Mutating a minibinder against a Bacteroidota cytidine deaminase

An isoleucine on a strand of the target offered the binder two things at once: a backbone to hydrogen-bond with and a hydrophobic side chain to lean on. The target was a Bacteroidota cytidine deaminase, and its partner was a helical minibinder of 63 residues. All structures and shifts in binding described here came from computation, not experiment.

Target sequence: MEINKKEIQYTTYQSIDELDINMQALIQATRQASEQAYAPYSKFKVGAAVLLSNDKIITANNQENASYPEGLCAERVALFYASSQYPKEKIRALAIAGNSNPHTTDNLITPCGGCRQVMAEYESKQQEKIKIFMTGMKGKIMMVEGIDNLLPFRFEL

Starting binder sequence: VKYKDLITAEFVDEIFSIMARSEFTISQYAKVKELMDKIKNSDDDDEAKELFEELFEEIRKII

The two are predicted to dock like this:
Amino acid sequence: MEINKKEIQYTTYQSIDELDINMQALIQATRQASEQAYAPYSKFKVGAAVLLSNDKIITANNQENASYPEGLCAERVALFYASSQYPKEKIRALAIAGNSNPHTTDNLITPCGGCRQVMAEYESKQQEKIKIFMTGMKGKIMMVEGIDNLLPFRFEL
Amino acid sequence: VKYKDLITAEFVDEIFSIMARSEFTISQYAKVKELMDKIKNSDDDDEAKELFEELFEEIRKII
Repeated sequence: MEINKKEIQYTTYQSIDELDINMQALIQATRQASEQAYAPYSKFKVGAAVLLSNDKIITANNQENASYPEGLCAERVALFYASSQYPKEKIRALAIAGNSNPHTTDNLITPCGGCRQVMAEYESKQQEKIKIFMTGMKGKIMMVEGIDNLLPFRFEL
Repeated sequence: VKYKDLITAEFVDEIFSIMARSEFTISQYAKVKELMDKIKNSDDDDEAKELFEELFEEIRKII
């Protein structure tokens, strides 16, 4: 019998101002993309943005459906579109931002388990870690370098 | 009303909202932000007007 340990690492920024100008652009685009989300059922809007190796930023937001399984989260919309349009580019960074209509002041969100596995697929495909930023419409920003810090035991075939 | 006074928080949010509906590069974002900051901090309204015209030219390249 052998007991093993795995460490996760994450960085917390108190505000967007602590990021360099390029990451500020990613966060701002992510937050603004949430505003046009189609979320009539949950009222919980999410924005996402992907930074590609060609310096393009691609934004998306969640798209709900009355048949809930037919809905798609913001990060999946962004990742699928980016991969479809720029299959040869690497994904450098991904950001998500929660935009809630309630009175909550700190809406930092993390991706669901399914979306973590989607991120792991693209990380495996490109063989390069993705910087993943998680935030709300203001305030703190959390960052992990590589999906293993959110999904330490991914599904693989 | 001076050109610098047009750069409100609401104006900045609207510009980036328009950009977010398009594909853009980090350098395009940085240039647009730089122009808006220069306009807001300008002491010369004729200079601010020229920067505003440059801002709209940069946005037209994106949309």

In the starting model, that isoleucine, target I57, paired its backbone with binder F24, in the loop between helices 2 and 3. In the same loop, E23 formed a salt bridge with target K56 and hydrogen bonds with target Y81 and Y86. Helix 2 met the target through F16 and A20, and helix 3 through I26 and Y29. Each design was made from and compared with the best so far, called the baseline.

Design 1 combined D13N and Y29F and was predicted to bind about as well as the start, which remained the baseline. Binder residue 13, on helix 2, grazed target Q32 as either acid or amide. Binder F29 lay against target A25 and Q28 just as the tyrosine had, suggesting that this contact relied on the ring more than the hydroxyl.

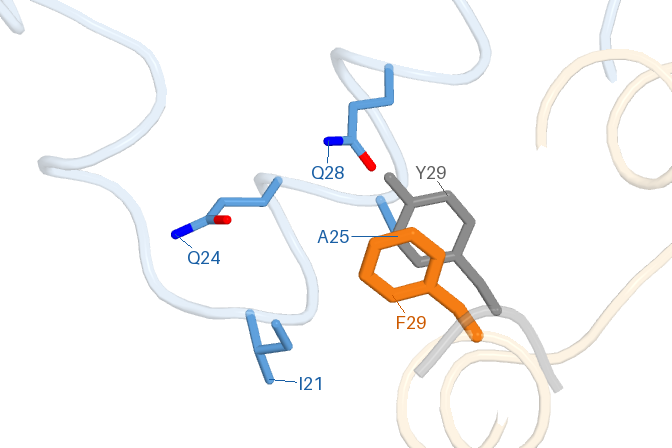
Binder Y29F near target I21, Q24, A25 and Q28, with the old side chain gray, the new one orange and target residues blue. Only one of the repeated predictions is pictured each time, with dashes for its possible hydrogen bonds; some don't hold up in repeat predictions, and the text doesn't count them.

Design 2, with F16Y and T25K, was favored by the calculation. On helix 2, Y16 kept the contact with target Q32 and added Q28, while K25 in the loop rested on target D55 as threonine had. Binder A20, E23 and I26 gained packing against target Q32, I58 and D55, respectively. A hydroxyl may suit the two glutamines, and a positive charge the aspartate, but neither mutation was tested alone. Both entered the baseline.

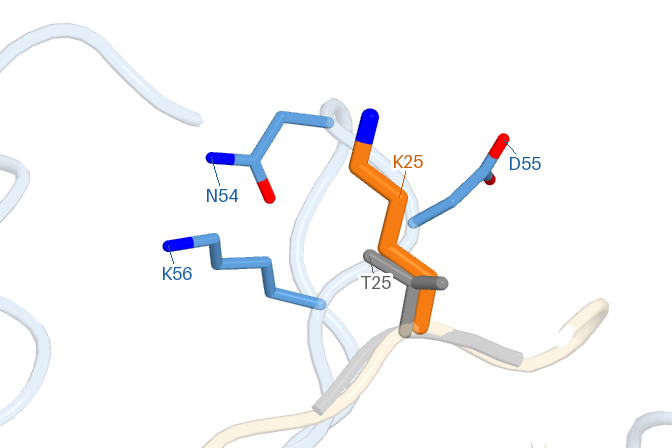
Binder T25K with target N54, D55 and K56.

I26N, in design 3, was predicted to bind worse and was dropped. At the start of helix 3, I26 had touched target N22, D55 and I57 and shared a backbone hydrogen bond with D55. The mutant could not be placed reliably, so its contacts were unknown. One possible cost was partly burying a polar amide beside the target's hydrophobic I57.

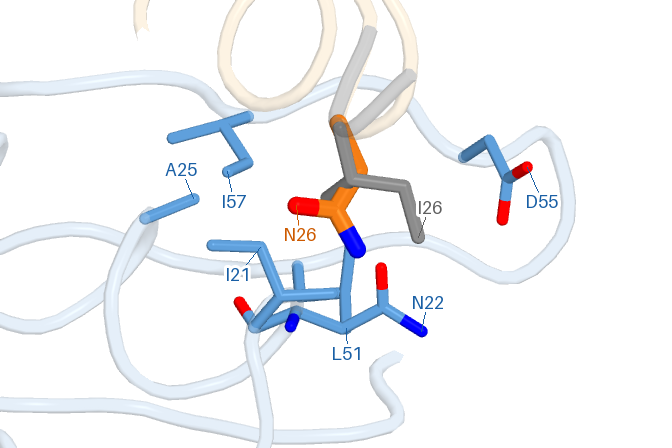
Binder I26N among target I21, N22, A25, L51, D55 and I57.

Design 4 carried I26A and was predicted to bind far better. Alanine gave up the packing against target D55 and I57 but kept the contact with target N22 and the backbone bond to D55. Binder S27 gained hydrogen bonds to D55 through both backbone and side chain, and binder A30 reached target I21. The smaller residue probably let helix 3 settle closer to the target. This design became the baseline.

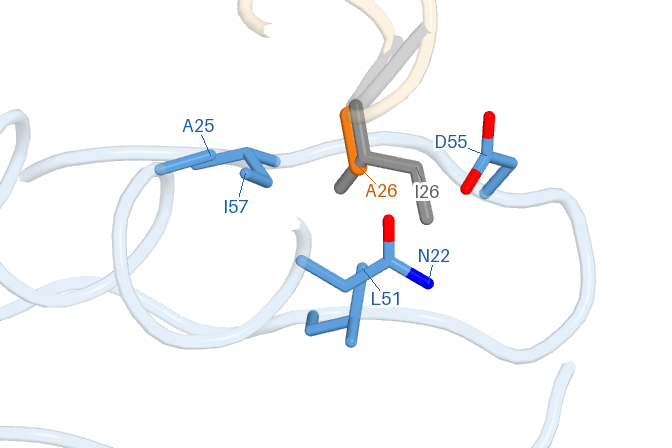
Binder I26A with target N22, A25, L51, D55 and I57.

Design 5 paired E23A with A26L, and the calculation strongly disfavored it. No dependable bound arrangement emerged. Binder E23 had engaged target K56, I58, Y81 and Y86, and alanine could supply neither its charge nor its side-chain hydrogen bonds. Leucine also put bulk back where binder A26 had fitted against target N22. Either change could have been responsible, and neither was kept.

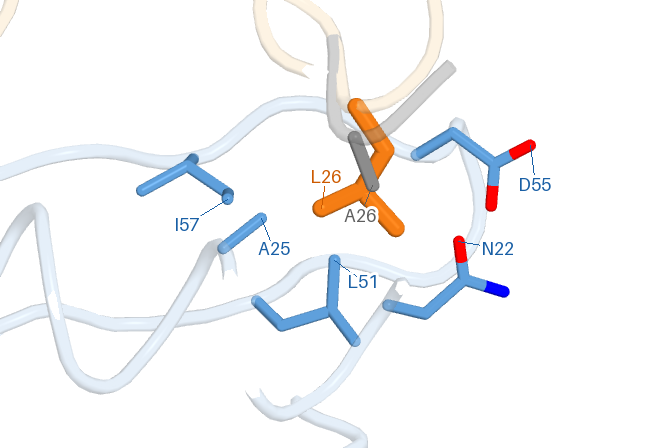
Binder A26L with target N22, A25, L51, D55 and I57.

With D13N and S27Y, design 6 was predicted to bind worse, leaving the baseline unchanged. Binder N13 preserved the hydrogen bond that D13 by now made to target Q32. On helix 3, Y27 lost the serine's hydrogen bonds to target D55 and only brushed it, although binder K25 gained a contact with target K56 and binder A26 a backbone bond to D55. Losing the compact serine seemed the likelier cause, but it was not isolated.

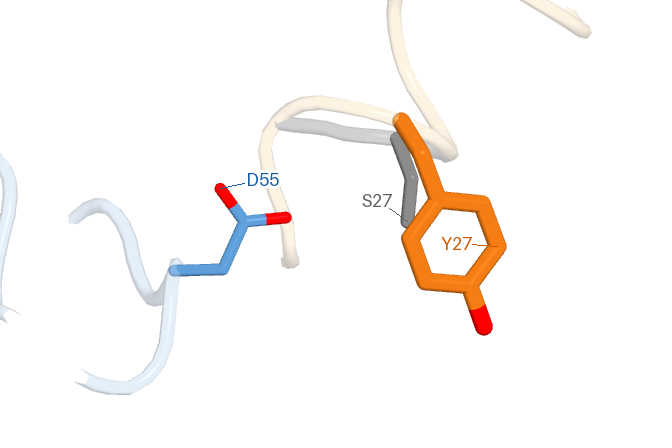
Binder S27Y beside target D55.

Y29F and L51Y together made design 7, which was predicted to bind better and became the baseline. Binder F29 covered the same target residues as the tyrosine, now I21, Q24, A25 and Q28. Binder residue 51, on helix 4, had no lasting contact with the target before or after. The contacts did not explain the gain.

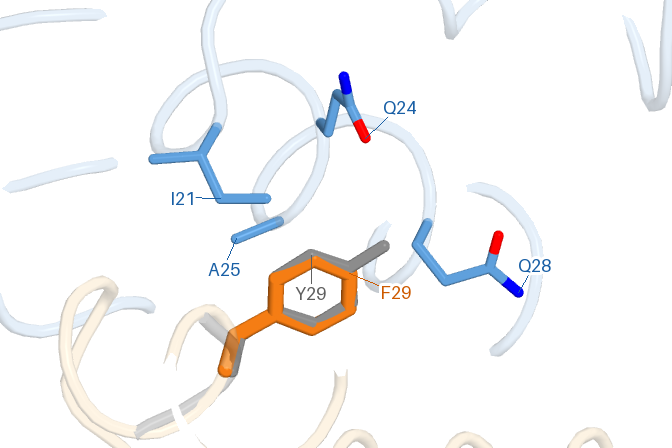
Binder Y29F against target I21, Q24, A25 and Q28.

Design 8 introduced Y16R and K33V and was heavily disfavored by the calculation. Binder Y16 had lain across target Q28 and Q32, whereas K33, on helix 3, had only skimmed target I21 and Q24. The mutant had no trustworthy pose and was discarded. A flexible, charged arginine may have been a poor substitute for a flat ring, though valine, which tends to destabilize helices, could also have contributed.

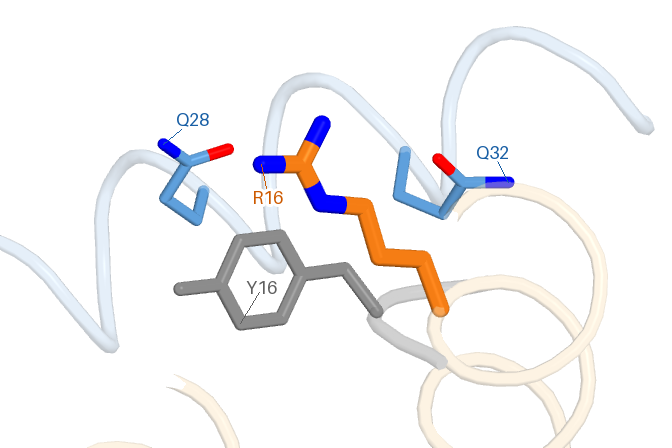
Binder Y16R near target Q28 and Q32.

The single loop mutation F24I left design 9 predicted to bind worse. The backbone hydrogen bond with target I57 survived, but the side-chain packing against target A29 and I57 disappeared. The shorter, branched isoleucine apparently could not span the space between the target's helix and strand, so being hydrophobic was not enough. The baseline kept F24.

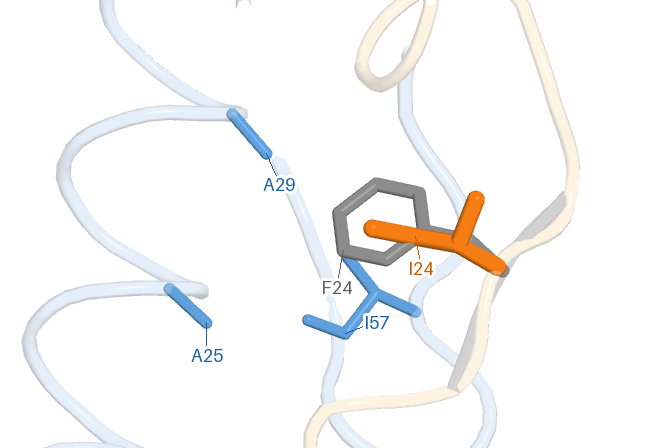
Binder F24I with target A25, A29 and I57.

Design 10, carrying D13S and F29L, was predicted to bind far worse and was set aside. Binder D13 had hydrogen-bonded to target Q32, and F29 had spread over target I21, Q24, A25 and Q28, but the mutant's placement was uncertain. Serine may have been too short to reach its partner, and leucine may have lacked the broad face needed to cover the target helix.

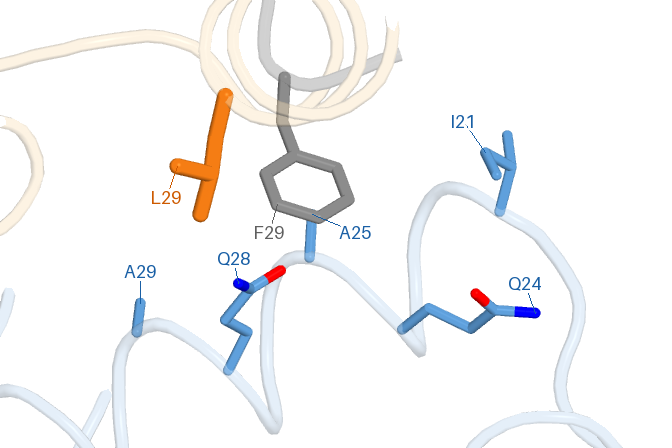
Binder F29L with target I21, Q24, A25, Q28 and A29.

In design 11, A20M was strongly disfavored by the calculation. Methionine on helix 2 kept the contact with target Q32 and added target A29, and binder A26 reached target I57. However, residue 20 lost its backbone hydrogen bond to target T59. Binder D13 also lost its bond to target Q32, and binder E23 and F24 their packing against target I58 and A29. The long side chain seemed to wedge the surfaces apart, and alanine stayed.

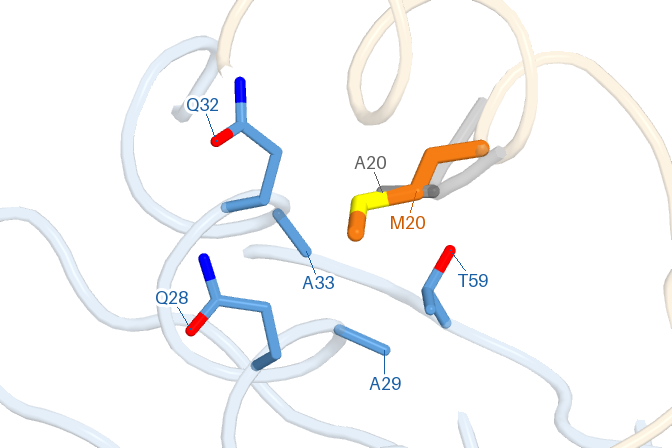
Binder A20M among target Q28, A29, Q32, A33 and T59.

Y16T and F29Q came together in design 12, which was predicted to bind much worse and was not retained. It yielded no reliable complex. Between them, the two binder rings had covered target I21, Q24, A25, Q28 and Q32. Although that surface was rich in glutamine, smaller polar residues probably served it poorly, since glutamine's methylenes and flat amide can pack well against a ring.

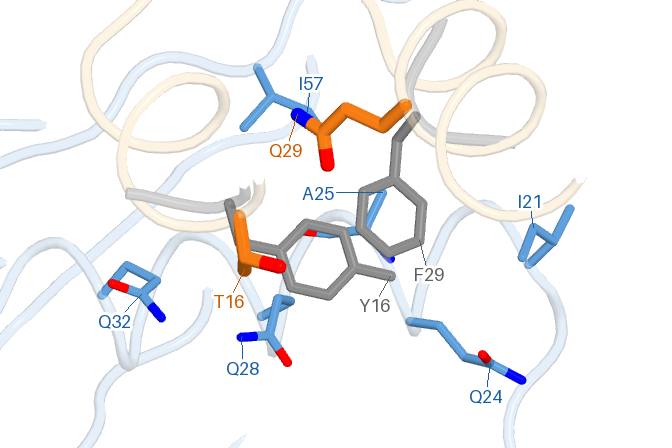
Binder F29Q and Y16T, laid onto the earlier design's pose, with target I21, Q24, A25, Q28, Q32 and I57.

Design 13 contained only F29I and was predicted to bind far worse. The ring's contacts with target I21, Q24, A25 and Q28 gave way to a pose too uncertain to interpret. This time the loss could be assigned to binder position 29 alone. Together with the leucine and glutamine designs, it suggested a need for an aromatic face, and F29 remained.

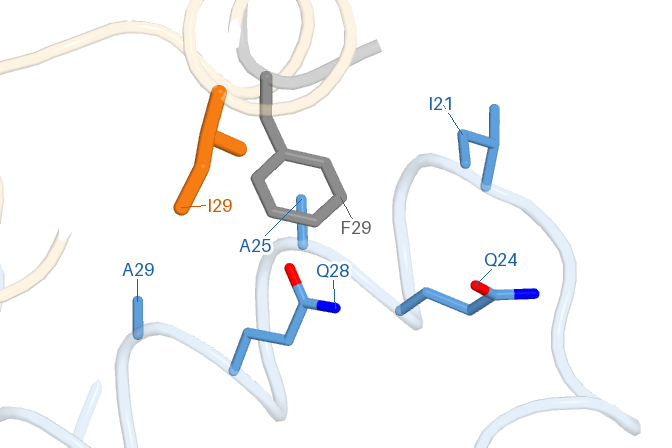
Binder F29I with target I21, Q24, A25, Q28 and A29.

Two helix 3 mutations, A30G and K33L, gave design 14, which the calculation disfavored by a wide margin. Without the alanine methyl, binder residue 30 went from packing against target I21 to scarcely reaching it. Binder L33 was as marginal to target I21 and Q24 as lysine had been, and binder A26 gained a contact with target I57. Glycine may have both thinned the interface and loosened the helix, though its effect was not separated from leucine's. Both were dropped.

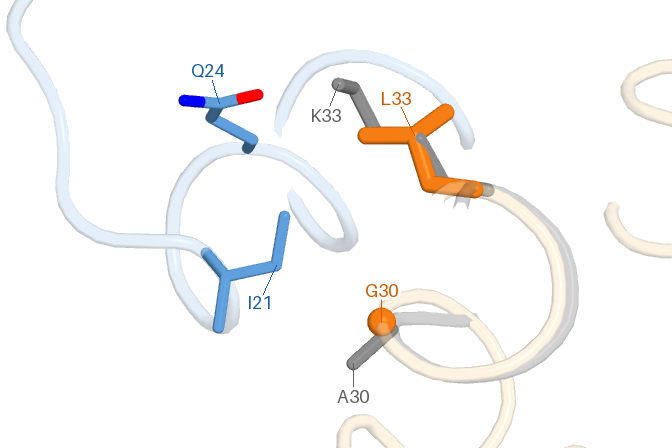
Binder K33L and A30G near target I21 and Q24.

Design 15 brought in V1Q and S22N and was predicted to bind better. Binder residue 1, at the chain's tip, made no consistent target contact in either form, and binder residue 22, in the loop, only grazed target I57 before and after. Nothing in these contacts accounted for the improvement. Both mutations joined the baseline.

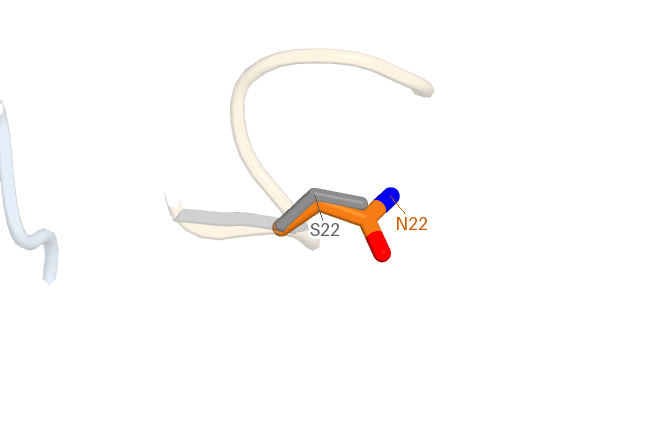
Binder S22N, with no target residue close enough to be drawn.

For A20S with E23F, design 16, the prediction was much worse binding, and the baseline stood. Binder S20 retained alanine's packing against target Q32 and its backbone bond to T59. Binder F23 lay against target I58 and Y81 but lost the salt bridge to K56, along with the hydrogen bond and packing at Y86. This pointed to the missing carboxylate as the main cost, without excluding a share for serine.

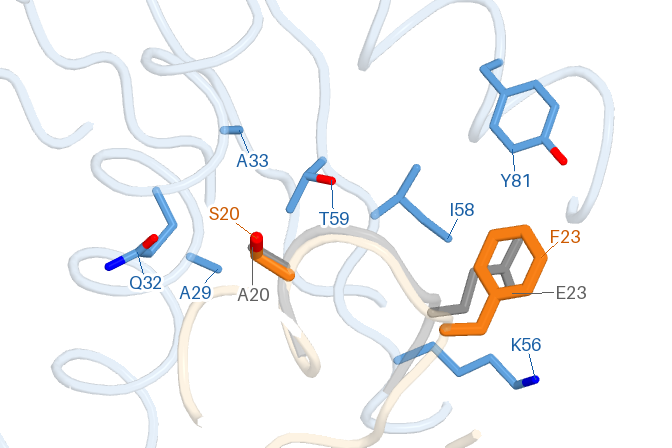
Binder E23F and A20S with target A29, Q32, A33, K56, I58, T59 and Y81.

The best overall was design 15, which carried V1Q, F16Y, S22N, T25K, I26A, Y29F and L51Y. It was predicted to bind far better than the start, with a confidently modelled interface.

Final binder sequence: QKYKDLITAEFVDEIYSIMARNEFKASQFAKVKELMDKIKNSDDDDEAKEYFEELFEEIRKII

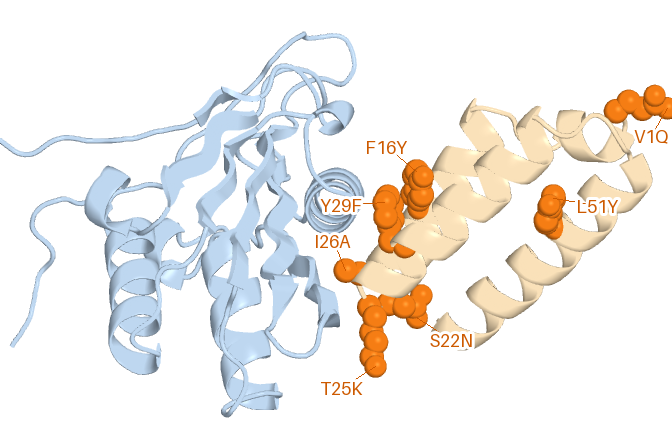
The whole final complex, with the target pale blue, the binder pale orange and side chains that differ from the start as orange spheres.

Along the target's strand, the predictions favored a binder that paired the backbones of F24 and A26 with target I57 and D55. They preferred phenylalanine at binder position 24, bridging target A29 and I57, and glutamate at 23, meeting target K56 and Y86. Small residues suited the points of close approach: alanine at 20 beside target Q32 and T59, alanine at 26 beside target N22, and probably serine at 27 for its hydrogen bonds to D55.

Along the target's helix, the predictions favored aromatic rings at binder positions 16 and 29, with A30 against target I21 and D13 bonded to target Q32. The clearest things to avoid were bulk at 20 or 26, asparagine at 26, and isoleucine in place of the ring at 24 or 29. Designs lacking the ring at 16, the acid at 23, the serine at 27 or the methyl at 30 were also disfavored, although each of those changes was computed only alongside another mutation.